# Mutational analysis of an antibody Fv modelled against NEDD8

The starting design was an antibody Fv that sat across a hydrophobic patch of the ubiquitin-like protein NEDD8 and held the target's C-terminal tail between its heavy and light chains. All structures and effects on binding described here were computed, not measured.

Target sequence: MLIKVKTLTGKEIEIDIEPMDKVERIKERVEEKEGIPPAQQRLIFSGKQMNDDKTASDYKVNGGSVLHLVLALRGGNR

Starting design: VH: QVQLQETGGGLVQPGGSMKISCVTSGFNKEYFVLSWVRQSPGKGLEWVAEIEDLFGAITTYYAPSVKGRFTVSRDDSQNMVYLQMNNLRAEDTGIYYCAQTDRLTGYMDYWGQGTTVTVSS VL: DIVLTQTPLTLPVSPGQRATISCRASQSLDYSGYKLLNWYQQKPGQPPKLLVHAASTLASGVPARFSGSGSGTDFTLTIHPVEPEDFATYYCQQSSDFPFTFGGGTKLEIK

This is the structural model for those sequences.
Amino acid sequence: MLIKVKTLTGKEIEIDIEPMDKVERIKERVEEKEGIPPAQQRLIFSGKQMNDDKTASDYKVNGGSVLHLVLALRGGNR
Amino acid sequence: QVQLQETGGGLVQPGGSMKISCVTSGFNKEYFVLSWVRQSPGKGLEWVAEIEDLFGAITTYYAPSVKGRFTVSRDDSQNMVYLQMNNLRAEDTGIYYCAQTDRLTGYMDYWGQGTTVTVSS
Amino acid sequence: DIVLTQTPLTLPVSPGQRATISCRASQSLDYSGYKLLNWYQQKPGQPPKLLVHAASTLASGVPARFSGSGSGTDFTLTIHPVEPEDFATYYCQQSSDFPFTFGGGTKLEIK
Repeated sequence: MLIKVKTLTGKEIEIDIEPMDKVERIKERVEEKEGIPPAQQRLIFSGKQMNDDKTASDYKVNGGSVLHLVLALRGGNR
Repeated sequence: QVQLQETGGGLVQPGGSMKISCVTSGFNKEYFVLSWVRQSPGKGLEWVAEIEDLFGAITTYYAPSVKGRFTVSRDDSQNMVYLQMNNLRAEDTGIYYCAQTDRLTGYMDYWGQGTTVTVSS
Repeated sequence: DIVLTQTPLTLPVSPGQRATISCRASQSLDYSGYKLLNWYQQKPGQPPKLLVHAASTLASGVPARFSGSGSGTDFTLTIHPVEPEDFATYYCQQSSDFPFTFGGGTKLEIK
């Protein structure tokens, strides 16, 4: 399914994922397109920060969903 | 321009509770990070807590010295961040600052003037 | 917790001279290509003021006589030349791990 990842500058990145893909895989797809290491990425959907070990379906991400990408390094990986 | 002002400090007995406030202006309301930092002659500067708001996703962090006793919260409609302090101890005495925190690398570029909390019998 | 040890505790200098302040961390502050060490100035009755972030990046409006350097566990703030308004207390702060921690401070005093 196709989803969009939106940066704070307004750039939208289209990514093809499966419902059972882990969030860490989504971040790897973002790295492939933007060169941003997954460790720097925070993904937010529907008012929730997405955990790497959960799946897209755990957050109810569907085709056409828009995720927010925010970069953060403070506090390590938390 | 970002501006911060702390209010609500004062005198409280050990074991008591107090709520202090940070009035925020000029923040991006969709994503921001704010810290509470306290200062005392005996302990210097001590980071106490953080609230992170990323598109409505709220995350909080606490120093071990206050975890379980302090709670950070936000009222977006009033441009307010709160620090609820329970079971206060003498070592909690100090000047409490709120500070804007950079979401990427965690430096604090804007600070309020501070409010004094005194925990004494 | 990451401990930051600042040296010296008190640094007497004359205006026009170089001041060098050290901050040593109990573990590396390097993370994902960043150096998560910041420097603040504080004058009596005022909140801290950011001078340097990411070890070496000057904050907006900070004069070029301030500079930061270092990596890993060893970091330095340099003031050259020292001006009369620079007499204050200086703190390092790390943001690599929670809890964030501050150094004990270095008081820059007129000699």

Binder residues carry the prefix H: or L: and are numbered sequentially along each chain, not by an antibody scheme; target residues have no prefix.

H:Y31, H:L54, H:F55 and H:R103 covered the patch formed by L8, I44, H68 and V70. H:E50 and H:E52 formed salt bridges with R74, and H:E52 also reached R42. H:L104 lay along L71 to L73, while the light chain met L73 with L:Y31 and L:Y34 and paired with the backbone of G75 and G76. Each variant was made from the best design so far, called the working design, and compared with it.

## H:L54F + H:R103K

Predicted affinity was essentially unchanged by H:L54F + H:R103K, and the starting design was retained. Phenylalanine covered I44 and V70 as leucine had. Lysine, like arginine, rested against L8 and V70 and kept the backbone hydrogen bond to R74, so both replacements reproduced the existing contacts.

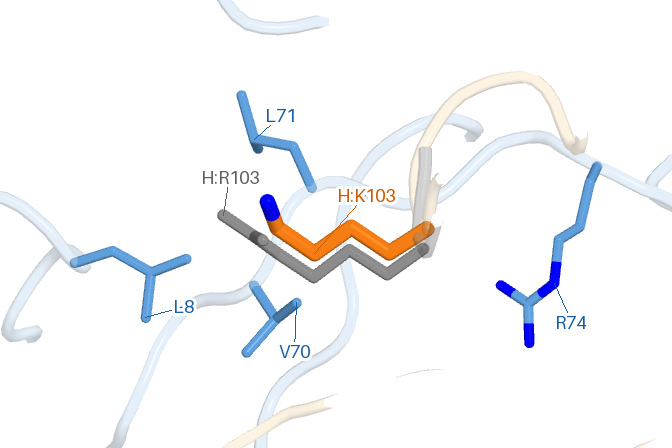
H:R103K is shown with L8, V70, L71 and R74, with the old side chain in gray, the new one in orange and target residues in blue. In every panel, a dashed line is a polar contact in that particular model; only those that persist from model to model count as bonds in the text.

## L:D97Q

The mutation L:D97Q increased predicted affinity and entered the working design. The aspartate had only grazed G75, whereas glutamine hydrogen-bonded to the backbone of N77. Its longer side chain, whose amide can donate hydrogen bonds, probably suited the exposed backbone of the tail better.

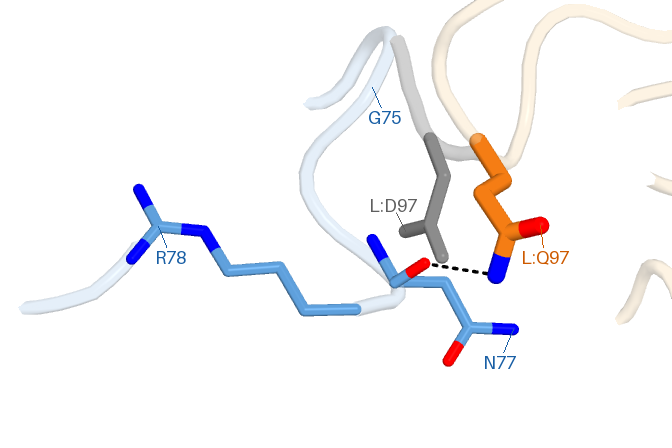
L:D97Q is shown beside G75, N77 and R78.

## H:E52D + L:S28D + L:F100W

With these mutations the modelled interface deteriorated sharply, and none was kept. H:D52 still bridged to R42 and R74, and L:D28 gave up only a marginal contact with N77. L:W100 lay against G75 instead of R74, which also lost its contact with H:V33. Disturbed packing around R74 was a plausible cause, although no single mutation could be blamed.

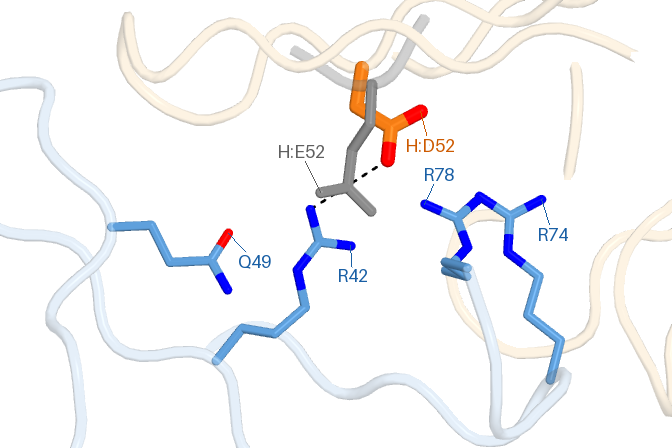
H:E52D is shown with R42, Q49, R74 and R78.

## H:L104E + L:Y31I + L:F98A

Predicted affinity decreased, and this variant was set aside. H:E104 turned toward L8 and V70 and bonded to the L71 backbone, abandoning the leucine's main-chain pairing with L73 and R74. L:I31 merely brushed L73, where tyrosine had also engaged G76 and N77. A new backbone hydrogen bond between L:A98 and G75 apparently did not compensate.

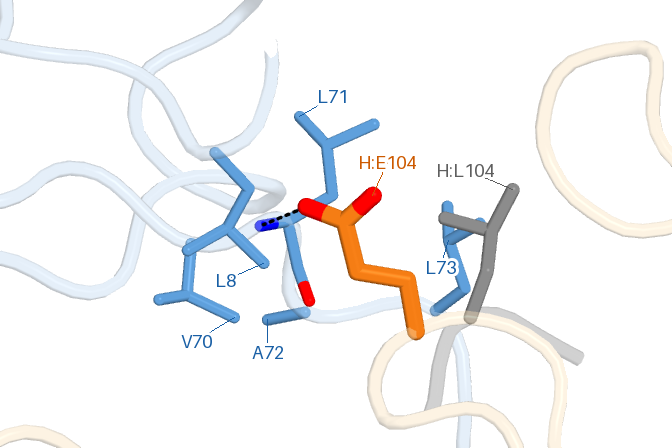
H:L104E is shown with L8 and the stretch from V70 to L73.

## H:L104G + L:S95G + L:F100W

A large decrease in predicted affinity ruled out this combination. The original residues had held the tail from L71 to G75, but none of their replacements kept a stable contact. The pose shifted, and R74 lost its salt bridges to H:E50 and H:E52. Glycine removes packing surface and loosens loops, which may have undermined even contacts made through the backbone.

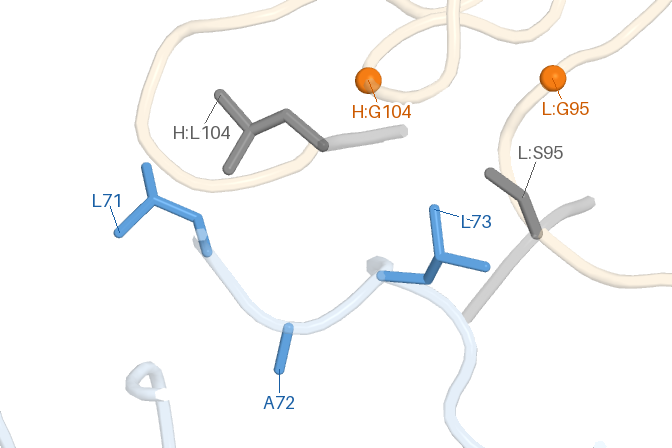
H:L104G and L:S95G are shown with L71, A72 and L73.

## H:Y31I + H:A57K + L:F98Q

The modelled interface deteriorated severely, leaving the working design as it was. Previously H:Y31 had touched L8, H:A57 had lain against K48 and Q49, and L:F98 had covered G75. The variant could not be placed reliably, so its contacts were unknown; repulsion between the new lysine and K48 remained a conjecture.

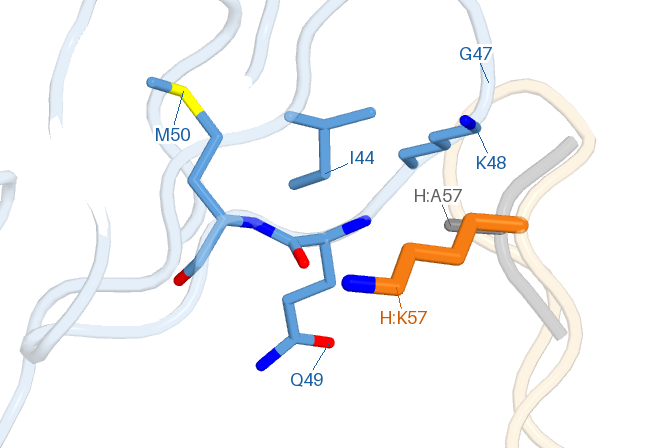
H:A57K, laid onto the earlier design's pose, is shown with I44, G47, K48, Q49 and M50.

## H:Y31I + H:L104N + L:Y34I

This variant left predicted affinity about level and was not adopted. H:I31 and L:I34 preserved the tyrosines' respective contacts with L8 and L73, suggesting that neither ring was essential. H:N104 lost the leucine's packing but kept its main-chain pairing and added a hydrogen bond to the L73 backbone. That bond, and a new contact between L:L36 and L73, may have offset the loss.

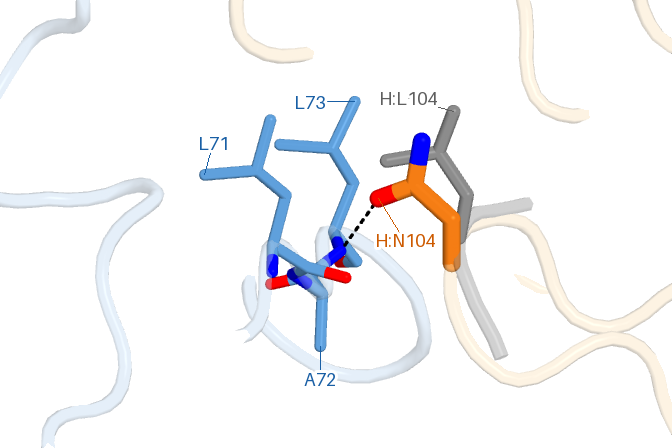
H:L104N is shown alongside L71, A72 and L73.

## L:S28Y + L:F98S

Introducing L:S28Y + L:F98S greatly decreased predicted affinity, and the pair was discarded. L:Y28 found no lasting partner where serine had grazed N77, and L:S98 exchanged ring packing against G75 for a hydrogen bond to N77. R74 also lost contacts with H:V33 and H:R103. A small polar residue seemed a poor substitute for an aromatic face over glycine.

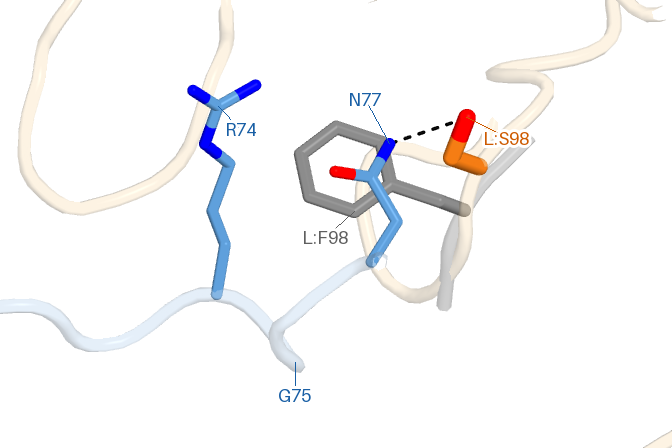
L:F98S is shown with R74, G75 and N77.

## H:G56Q + H:L104V + L:S96F

The modelled interface deteriorated with this set, which was not carried forward. H:Q56 stayed as peripheral to G47 as glycine had been. The shorter H:V104 retained its backbone bonds but no longer reached A72, while L:F96 paired with G75 and G76 but not N77. L:Y31 also released G76, so small losses along the tail probably accumulated.

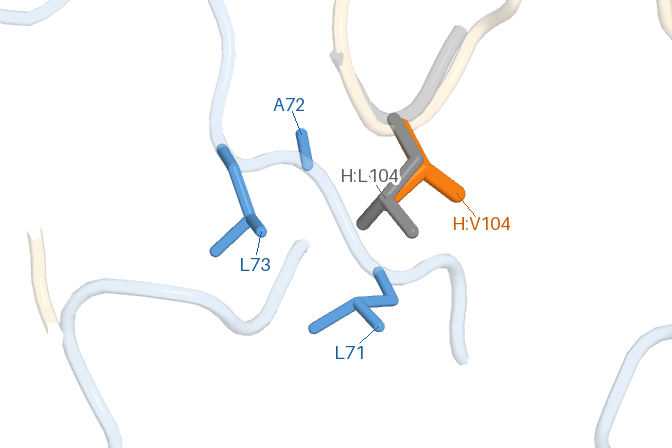
H:L104V is shown next to L71, A72 and L73.

## H:F55T + L:Y34I + L:Q97A

Predicted affinity decreased steeply, and the working design stood. H:F55 had spanned L8, H68 and V70, whereas threonine only skimmed I44. L:A97 could not make the glutamine's hydrogen bond to N77, although L:I34 still met L73. The result likely reflected reduced coverage of the patch together with removal of the beneficial glutamine.

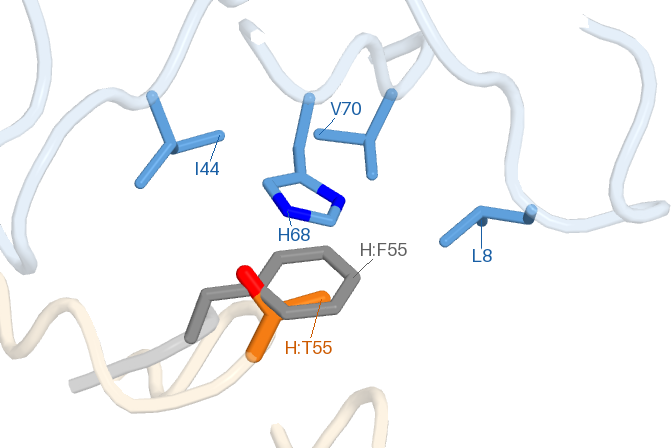
H:F55T is shown with L8, I44, H68 and V70.

## H:F55S + L:Y31N + L:F100Q

These mutations caused a large deterioration of the modelled interface and were rejected. They replaced aromatic residues that had contacted the hydrophobic patch, the tail around L73 and G76, and R74, respectively. No dependable pose emerged, so the loss of those surfaces was a reasonable explanation that new contacts could not confirm.

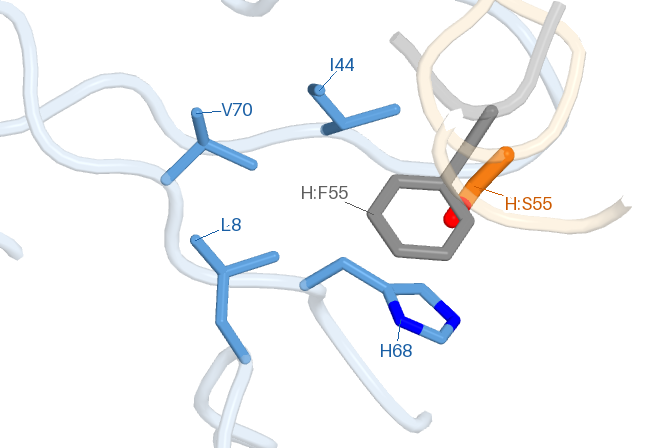
H:F55S is shown beside L8, I44, H68 and V70.

## L:S32G + L:F98Y

The modelled interface improved with L:S32G + L:F98Y, and both joined L:D97Q in the working design. Glycine gave up the serine's hydrogen bond to Q40 and most of its contact with L73, which L:L36 now touched. Tyrosine covered G75 as phenylalanine had. These contacts did not clearly explain the gain.

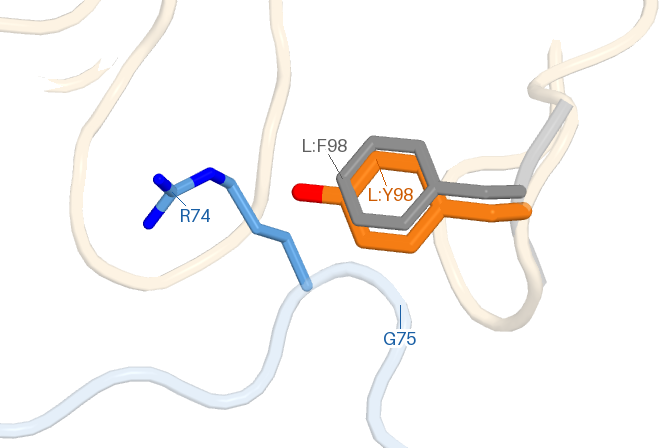
L:F98Y is shown with R74 and G75.

## H:D109R + L:Y98F + L:F100L

This combination decreased predicted affinity and was dropped. Neither H:D109 nor its replacement engaged the target consistently. The restored L:F98 touched R74 as well as G75, but L:L100 lost the contact that phenylalanine had made with R74. Removing that ring may have mattered, though the reversion or an indirect effect of the charge reversal could also have contributed.

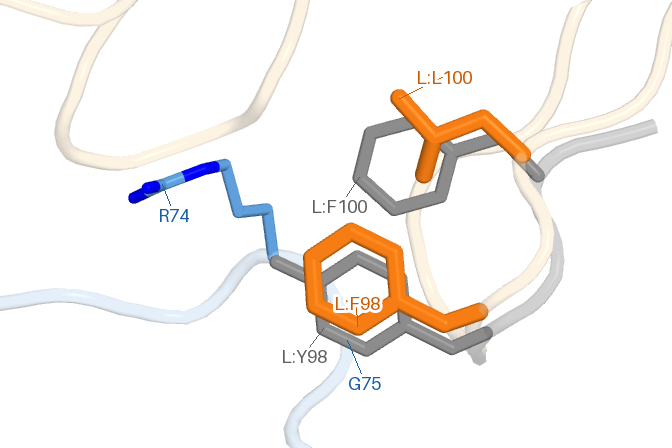
L:Y98F and L:F100L are shown with R74 and G75.

## H:R103V + L:S96D + L:F100Y

Predicted affinity increased, and this variant became the working design. L:D96 kept the backbone pairing with G75 and G76, lost that with N77, and gained a salt bridge and a backbone hydrogen bond with R78. L:Y100 hydrogen-bonded to R74, where phenylalanine had simply packed. H:V103 retained L8 and the backbone bond to R74 while relinquishing V70 and L71. Better polar pairing with the tail's arginines plausibly outweighed such losses, although the mutations were not tested separately.

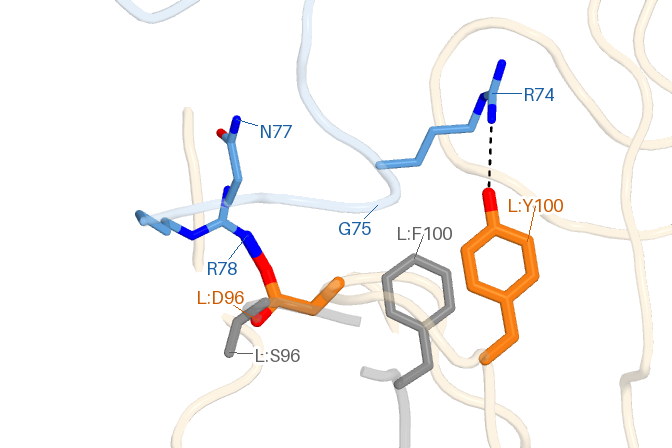
L:S96D and L:F100Y are shown with R74, G75, N77 and R78.

## H:L104S + L:Y31L + L:Y100H

The modelled interface deteriorated greatly, so these mutations were not retained. H:S104 traded packing against L71 and L73 for hydrogen bonds to the tail's backbone. L:L31 touched L73 and G76 but lost Q40 and R78, and L:H100 lay against R74 without the tyrosine's hydrogen bond. Bonds from H:D102 to R74 and from L:D96 to G75 also disappeared, suggesting a broadly loosened hold on the tail.

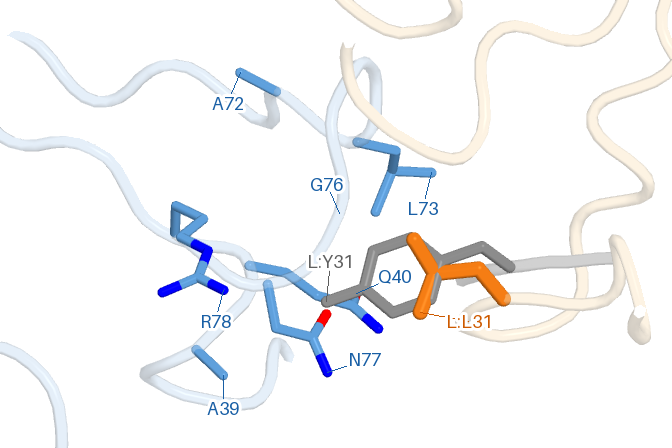
L:Y31L is shown with A39, Q40, A72, L73, G76, N77 and R78.

## The final design and what NEDD8 asked of a binder

The best design carried H:R103V + L:S32G + L:S96D + L:D97Q + L:F98Y + L:F100Y. Its interface was modelled with confidence and was greatly improved over that of the starting design.

Final design: VH: QVQLQETGGGLVQPGGSMKISCVTSGFNKEYFVLSWVRQSPGKGLEWVAEIEDLFGAITTYYAPSVKGRFTVSRDDSQNMVYLQMNNLRAEDTGIYYCAQTDVLTGYMDYWGQGTTVTVSS VL: DIVLTQTPLTLPVSPGQRATISCRASQSLDYGGYKLLNWYQQKPGQPPKLLVHAASTLASGVPARFSGSGSGTDFTLTIHPVEPEDFATYYCQQSDQYPYTFGGGTKLEIK

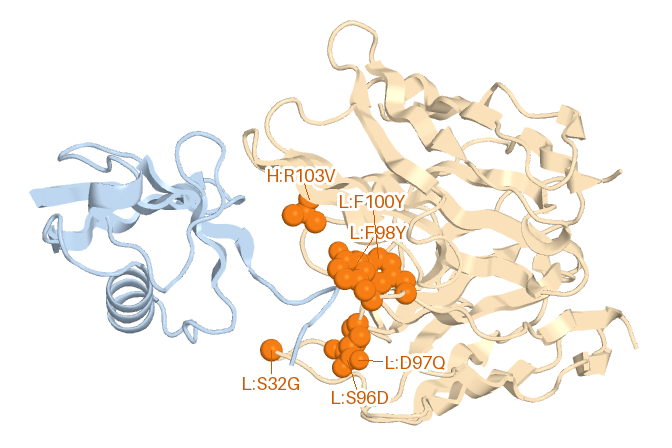
The whole final complex is shown with NEDD8 in pale blue, the binder in pale orange and side chains that differ from the start as orange spheres.

The predictions favored a binder that covered the hydrophobic patch while enclosing the basic tail. Nonpolar surfaces suited the patch, with H:L54 over I44 and V70, H:F55 over L8 and H68, and H:Y31 and H:V103 beside L8. The arginines were best met by acids, H:E50 and H:E52 at R74 and L:D96 at R78, supported by hydrogen bonds from L:Y98 and L:Y100 to R74. H:L104 and L:Y31 flanked L73, while the backbone of L:S95 and L:D96 paired with the tail's glycines. Glutamine in place of L:D97 was the only benefit isolated by a single mutation.

Because the unfavorable mutations came in combinations, the warnings were less certain. The predictions tolerated several swaps that preserved contacts, but disfavored variants with small polar residues in place of H:F55, nonaromatic residues at L:31 or L:98, or any tested residue other than phenylalanine or tyrosine at L:100. Among replacements for H:L104, only asparagine appeared without a net penalty. Overall, they favored adding polar contacts to the tail while keeping the aromatic packing and backbone pairing around it.